The target is a DUF4097 family beta strand repeat-containing protein from an unclassified Lactobacillus.

Target sequence: DAKKIKATVNNKSLTISSSHSIRKGRYNVSVTVPNSDALQSITGYSYGSNVSLHKLNLTDIQLAAIYGDVTLDKIKTDELKLRQVSGDFTANDSTINKASLTSDTGDTVISSCKFQMNAKYSDVYDVEVEDSKILGNSSFSLHEGDFIMYDSPKIGYNLSCSKKNKIKFFGKSHSTHFERTINNKPILTVKDRKGDIHIFD

Starting nanobody (VHH), numbered sequentially along the chain: QVQLQESGGGLVQAGGSLRLSCAASGSTSGIRSVGWYRQAPGKLRELVAAIFYRGKIGYADSVKGRFTISRDNAKNTVYLQMNSLKAEDTAVYYCNAKQRIGRRRYEYWGQGTQVTVSS

In silico complex, binder last:
């Protein structure tokens, strides 16, 4: 079943690739190691396979997961670069010091994480964030979809949406724009062209 | 297409309770959120309570602890139990649902039900 998936390890760097002939979502690639120091980086291309990373302490993750889902669980990494076209991104109990994400269609769910992140979604994409700490200035740029955040940190926010949509921030409604800065705290920027922004405390 | 039918509004004394219902019918697969909004005269429509994707619930601060949203999946119905009602809860309450099918998003509103709280 994994004949079209190749994985090699060289000098604590894992490289994963999958053939374009693999049907979307047909296979799952899971990476776990006996201890957290066994691997330093992951570089990969997955056309139709889902990728799951569990309990890894890395310096760098670079993935192109074109038509597959990506899950990070109990991961610590200095950098994450993820490119998707159609697929979900899930992160749980992880620390991602600096992330760059792009995708067209899918969902992002981030739970109990610490991160600094710049994400851009070009088609229908929903984002849900829960119980997380923002480590530095971060941005989410949505074309169409809702941005929803729970147990939200008391930091700066720069929120904007279209006139047909609504912003709810810590119990109060705003029409198209809300902005707050807090001295010595990061700013989370959310720009949503066609969707609602809900930030709950 | 989804149709939303609200019920349960009316006149109630301050401190009293009401239970709103919103029954969904039609093609309900792909529903990502269901919830309640309200609008008082001269004010913007505001979120009261919603059940979002993955089942997480959000409440407006002004109703937290007094209102409870719940869902009966077998009946395709969402409820808003409103306790300890106050005059400021007087508004038209609207059921809302958002649906996603592939690359398409749809939003549906009920016709609204009046809740009036007298002191």

All structures here are computed, and every effect on binding is a prediction drawn from them rather than a measurement.

The first mutant, R103Y in CDR3, has lower predicted affinity than the starting design. Arg103 of the binder forms a salt bridge with Asp123 of the target, which a neutral tyrosine cannot reproduce. Loss of that charge pair is a plausible cause, although the mutant cannot be placed reliably on the target and its own contacts are unknown. The starting design remains the parent, the best design so far and the one on which each new replacement is made.

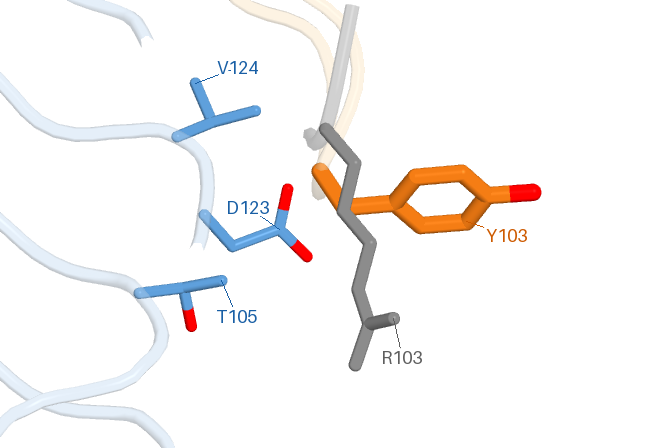
R103Y beside target Thr105, Asp123 and Val124, with the old side chain in gray, the new one in orange and target residues in blue. Each close-up shows one of several predicted models, with close polar atoms joined by dashes; some don't hold up in repeat predictions, and the text doesn't count them.

G58T, in CDR2, also lowers predicted affinity. Gly58 only grazes Tyr150 and Phe200 of the target, and with threonine in its place no dependable binding mode emerges. A branched side chain may not fit so near these rings, or the binder may need the backbone freedom of glycine here.

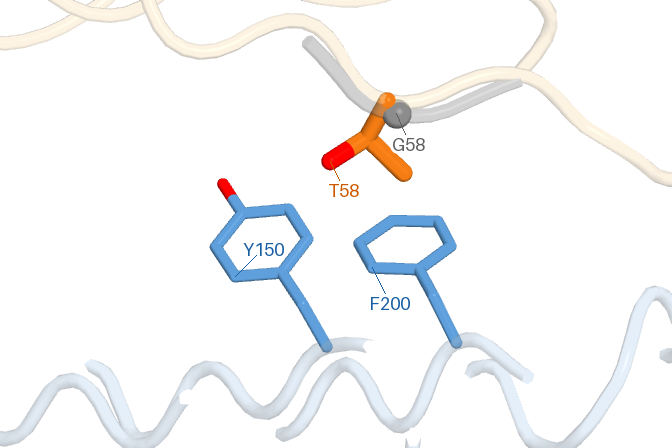
G58T near target Tyr150 and Phe200, with the mutant laid onto the parent's pose.

With Y53R, also in CDR2, predicted affinity is lower than the parent's. Tyr53 lies at the edge of contact with the target's Asp107 and Glu128, so a positive side chain might seem well suited to the site. Yet the mutant's position on the target is uncertain, and there are no trustworthy contacts to explain the result.

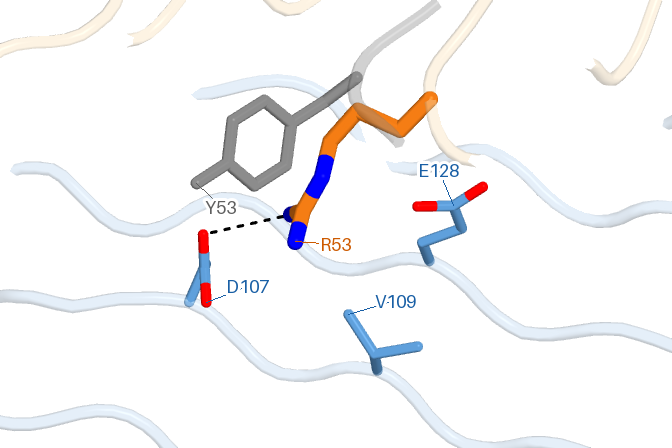
Y53R with target Asp107, Val109 and Glu128.

The CDR2 charge reversal K56E gives lower predicted affinity. In the parent, Lys56 rests against the target's Glu130 and Tyr150 and forms a salt bridge with the former. The mutant has no well-defined placement, but in the parent's arrangement its glutamate would face another carboxylate, presumably turning attraction into repulsion.

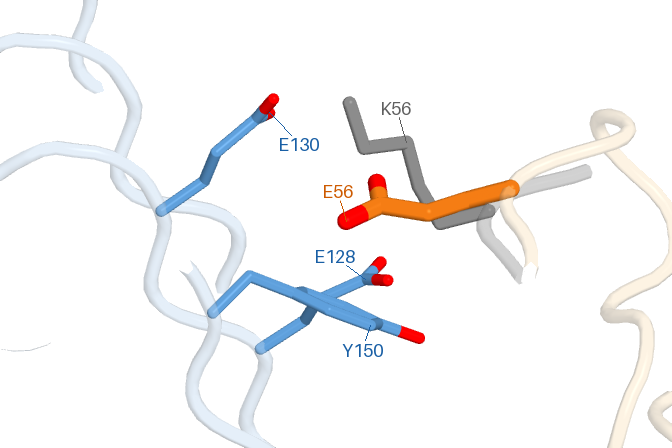
K56E superimposed on the parent's pose, with target Glu128, Glu130 and Tyr150.

Y53W gives much higher predicted affinity. Where tyrosine only brushes Asp107 and Glu128 of the target, tryptophan packs against Asp126, Val127, Glu128 and Ile148. Nearby, the binder's Arg54 gains packing against target Glu128, while its Lys56 loses packing against Glu130 but keeps the salt bridge. The larger indole ring probably spans a gap that the phenol leaves open, reaching the nonpolar Ile148 and covering more of the target's strands. This mutant becomes the parent.

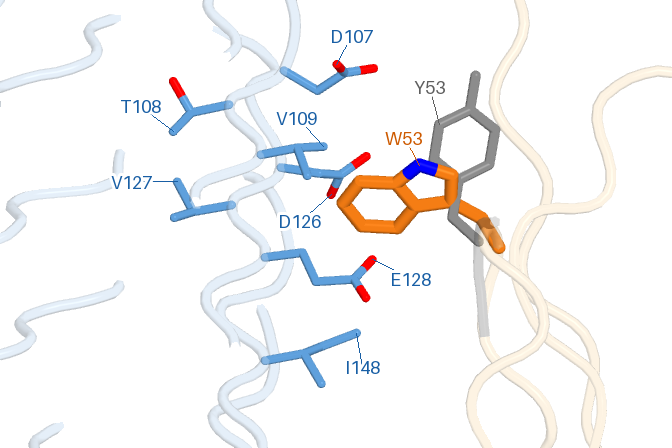
Y53W among target residues including Asp126, Val127, Glu128 and Ile148.

On this new background, predicted affinity is lower for G58S. The parent's Gly58 makes marginal contact with target Phe200, whereas Ser58 hydrogen-bonds to Asp123 and lies against Val124, in another part of the site. These contacts belong to a different orientation of the whole nanobody, so they are not additions to the existing interface. The shift suggests that even a small side chain at this position disfavors the original arrangement.

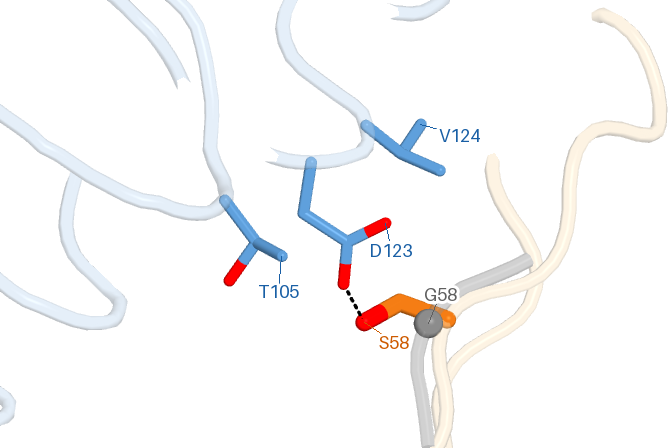
G58S with target Thr105, Asp123 and Val124, the parent being laid onto the mutant's pose.

The CDR3 replacement R100N lowers predicted affinity. Arg100 engages the target in several ways: it forms a salt bridge with Asp126, packs against Val124, and hydrogen-bonds to Thr105 and the backbone of Gly106 and Val124. The shorter, neutral asparagine scarcely reaches Val124 and Asp126. The binder's Arg105 picks up the bridge to Asp126 but gives up packing against Val124, and its Trp53 exchanges target Val127 and Glu128 for Val109. This rearrangement apparently cannot make up for the reach and multiple hydrogen-bond donors of arginine.

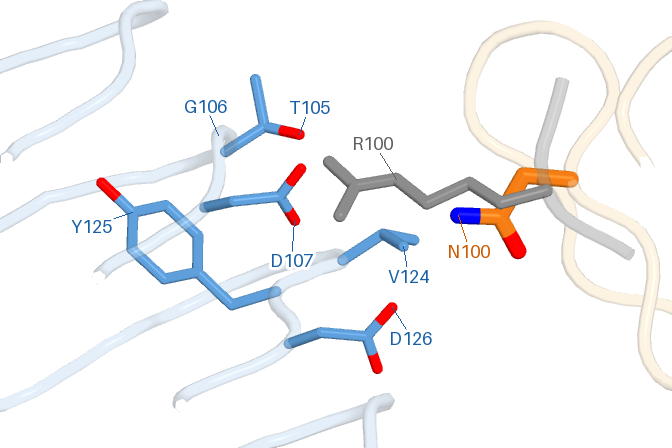
R100N with target Thr105, Gly106, Val124 and Asp126.

Predicted affinity is much lower with G58L. In place of a glycine that just meets target Phe200, the mutant carries a bulky aliphatic group, and no credible complex is obtained. Leucine often pairs well with aromatic rings, but only if there is room. Since serine, threonine and leucine all fall short of glycine, the constraint here is more likely space or backbone geometry than polarity.

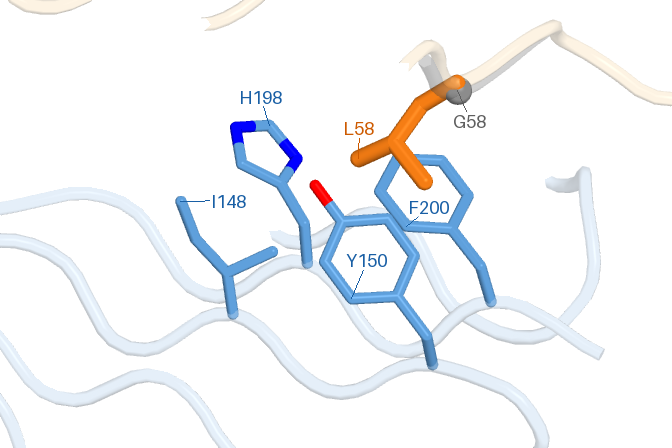
G58L laid onto the parent's pose, with target Ile148, Tyr150, His198 and Phe200.

F52W, in CDR2, likewise leads to much lower predicted affinity. Phe52 sits on a patch formed by the target's Ile148, His198 and Phe200, and tryptophan contacts the same residues. The only loss is the packing of the neighboring binder residue Trp53 against target Val127, so the contacts do little to explain the size of the effect. One possibility is that phenylalanine already fills the available space and a larger ring strains the fit.

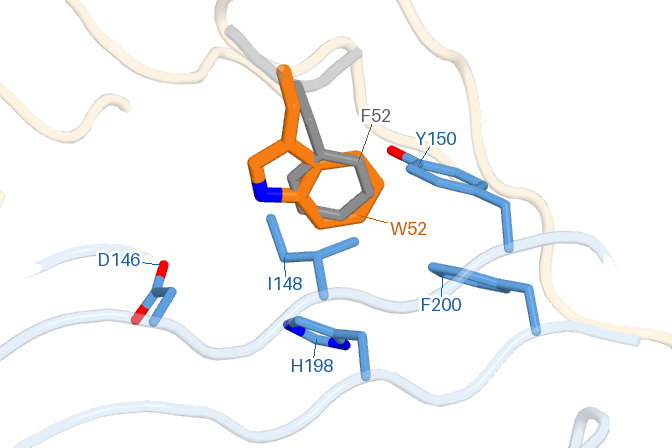
F52W against target Ile148, Tyr150, His198 and Phe200.

The K56L mutant has lower predicted affinity than the parent. Leucine preserves the packing against target Tyr150 and adds a backbone hydrogen bond to it, but the salt bridge from lysine to target Glu130 is gone. Taken with K56E, this suggests that the positive charge itself is useful and that nonpolar contact with Tyr150 is an incomplete substitute.

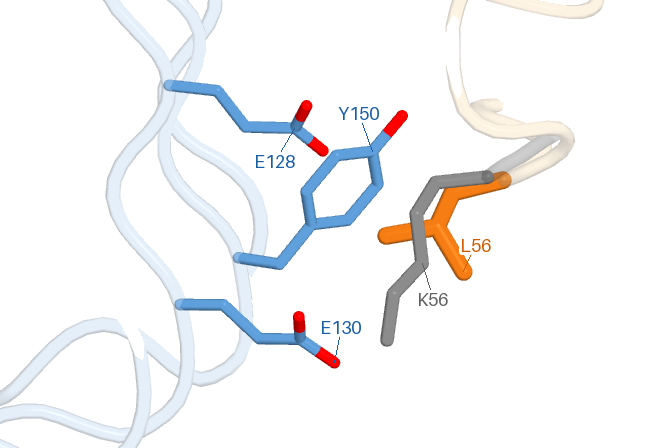
K56L beside target Glu128, Glu130 and Tyr150.

For Y59W, at the end of CDR2, predicted affinity is higher. Both tyrosine and tryptophan make only glancing contact with target Phe200, and the one change elsewhere is the loss of a backbone hydrogen bond between the binder's framework residue Leu47 and target Lys168. The contacts do not account for the gain, which may be indirect. The mutant becomes the parent, carrying both Trp53 and Trp59.

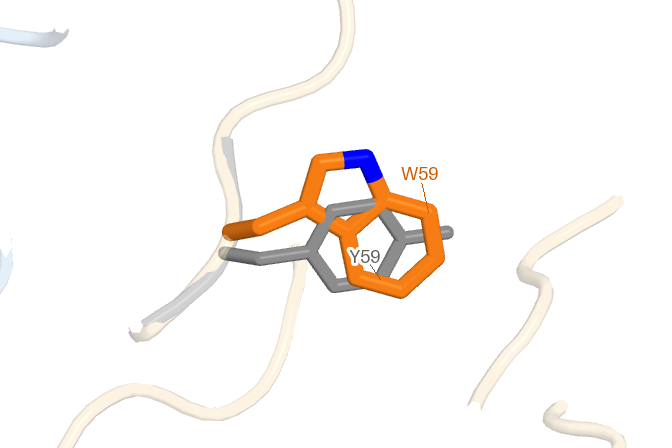
Y59W, with no target residue close enough to be drawn.

W53R makes predicted affinity much lower. In the current parent, Trp53 lies against the target's Asp107, Glu128 and Ile148. Arginine forms salt bridges with both acids and still packs against Asp107, but no longer against Glu128 or Ile148. The binder also loses the packing of Arg54 against target Glu128 and the hydrogen bond from Arg100 to target Thr105. Although the surroundings are acidic, a broad ring seems to be worth more here than new charge pairs, whose benefit is partly offset by the cost of shedding water.

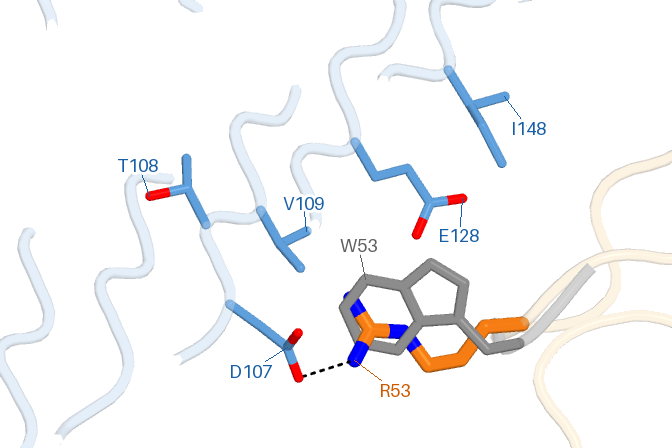
W53R with target Asp107, Val109, Glu128 and Ile148.

In CDR1, R32V results in lower predicted affinity. Arg32 bridges the target's Asp107 and Asp126, whereas valine makes no persistent contact. The binder's Arg100 and Arg105 form new salt bridges to Asp107 and Asp126, respectively, but Trp53 loses its packing against target Glu128, Arg54 its bridge to Glu130, and Arg100 its hydrogen bond to Thr105. Arg32 may therefore serve both to pair with the two aspartates and to leave its neighbors free for other partners.

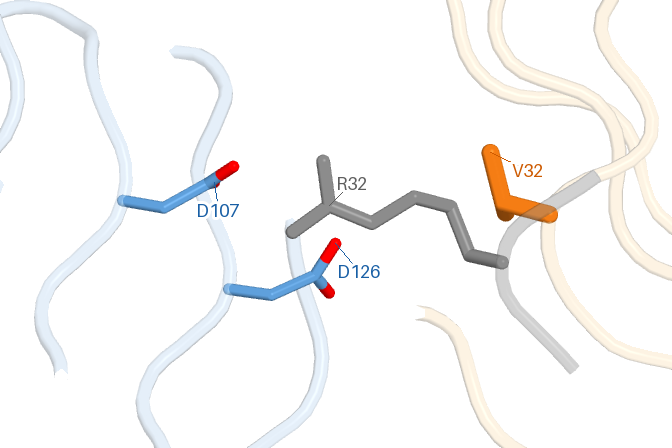
R32V opposite target Asp107 and Asp126.

Predicted affinity is also lower for W59F. Tryptophan only skims target Phe200, and phenylalanine has similarly faint contact with Gly171 and Phe200. The backbone hydrogen bond between binder Leu47 and target Lys168 returns. Tryptophan is thus favored over both smaller aromatic residues at this position, for reasons that its direct contacts leave unclear.

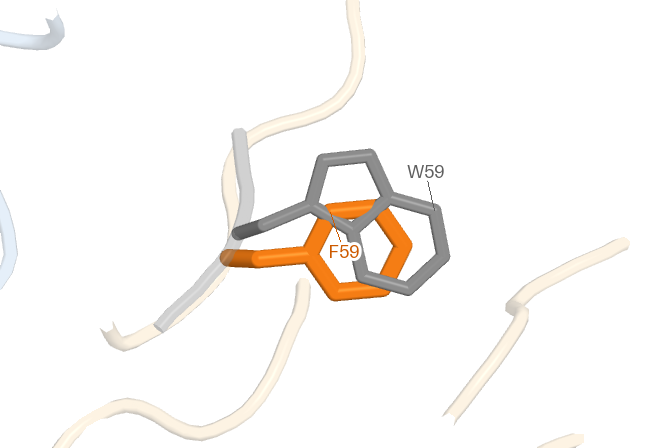
W59F, with no target residue near enough to appear.

The reversion W53Y lowers predicted affinity. The packing of tryptophan against the target's Asp107, Glu128 and Ile148 gives way to tenuous contact with Asp107, Val109 and Glu128. The binder's Arg100 gains a salt bridge to Asp107, but its Leu47 and Arg54 no longer pack against Lys168 and Glu128, respectively. The advantage of Trp53 therefore holds with either tyrosine or tryptophan at position 59, consistent with the indole covering surface that a single ring cannot.

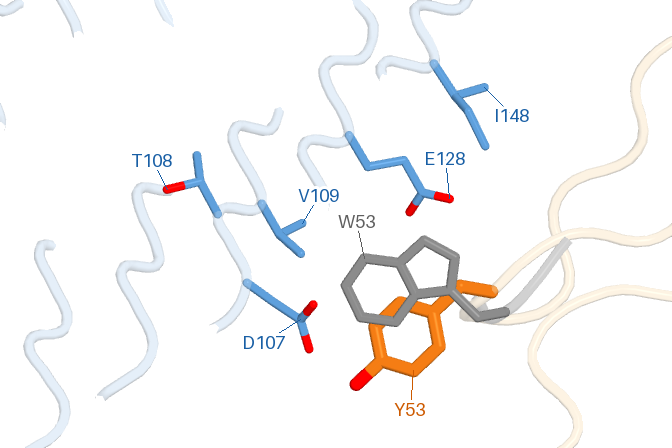
W53Y with target Asp107, Val109, Glu128 and Ile148.

I57W, in CDR2, yields lower predicted affinity. Isoleucine and tryptophan alike make little contact with target Tyr150, so the added bulk brings no new packing. Elsewhere, the binder's Leu47 and Asp61 gain backbone hydrogen bonds to target Lys168 and Gly171, respectively, while its Arg103 loses packing against Thr105. These mixed changes offer no clear explanation.

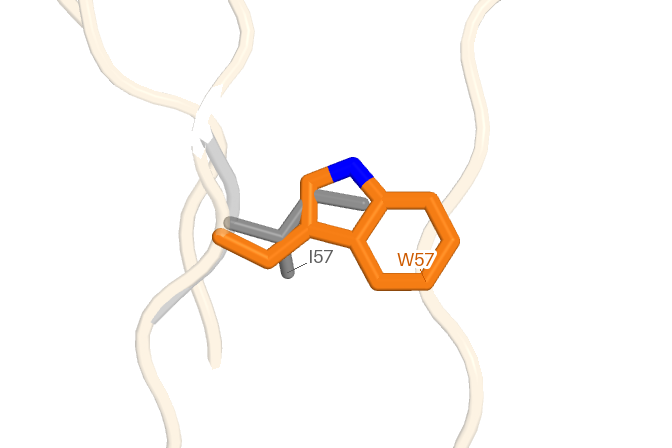
I57W, with no target residue within drawing distance.

With the CDR2 replacement R54K, predicted affinity is much lower. Arg54 packs against the target's Val109 and Glu128 and forms salt bridges with both Glu128 and Glu130. Lysine retains the packing but makes neither bridge, while the backbone hydrogen bond from binder Leu47 to target Lys168 reappears. Because the charge is unchanged, the likely difference is geometric: the longer arginine, with its flat guanidinium group, can engage two carboxylates that the single amino group of lysine misses.

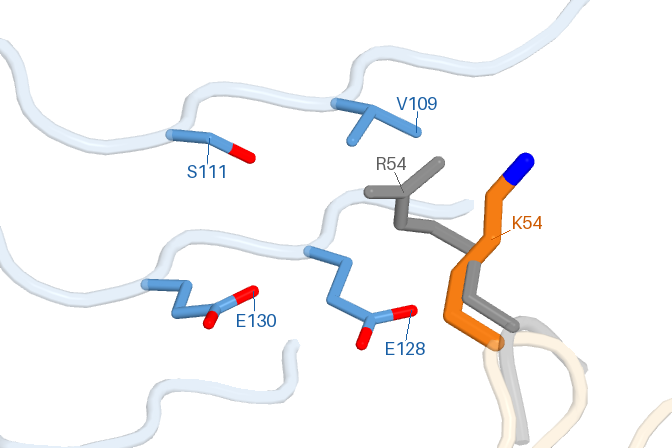
R54K with target Val109, Ser111, Glu128 and Glu130.

The best design overall is Y53W/Y59W. Its predicted affinity is much higher than that of the starting nanobody, and its interface is modelled with moderate confidence.

Final sequence: QVQLQESGGGLVQAGGSLRLSCAASGSTSGIRSVGWYRQAPGKLRELVAAIFWRGKIGWADSVKGRFTISRDNAKNTVYLQMNSLKAEDTAVYYCNAKQRIGRRRYEYWGQGTQVTVSS

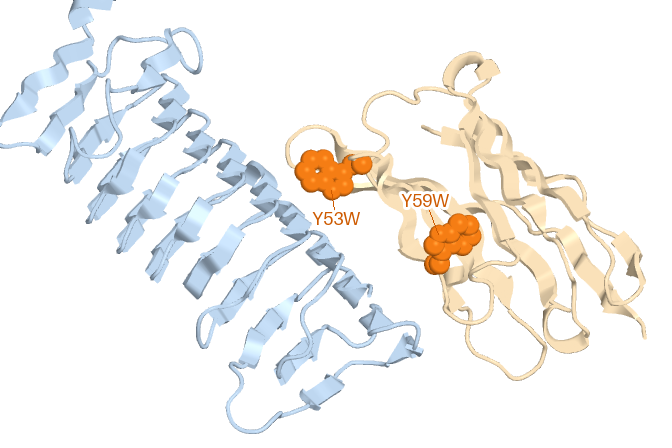
The whole Y53W/Y59W complex, with the target in pale blue, the binder in pale orange and the two replaced side chains as orange spheres.

The predictions favor a binder that meets this target's acidic surface with long, positively charged side chains. On the binder, Arg32 pairs with target Asp107 and Asp126, Arg54 with Glu128 and Glu130, Lys56 with Glu130, Arg100 with Asp126 and the nearby backbone, and Arg103 with Asp123. Every replacement tried at these positions lowers predicted affinity, even lysine for Arg54. The binder's Lys98 and Arg105 form further salt bridges, to Asp146 and Asp196 and to Glu144 and Asp146, respectively, and its Leu47 rests against Lys168 and Phe200, but none of these three is tested by replacement.

Among these charges, the predictions favor aromatic rings of particular sizes: phenylalanine at binder position 52, over the target's Ile148, Tyr150, His198 and Phe200, and tryptophan at 53, extending from Asp107 and Glu128 to Ile148. Tryptophan is also preferred at 59, though with little direct contact, and glycine at 58. The changes to avoid are removing or reversing the paired positive charges, adding a side chain at 58, placing tryptophan at 52 or 57, and trading the ring at 53 for arginine merely because acidic residues lie nearby.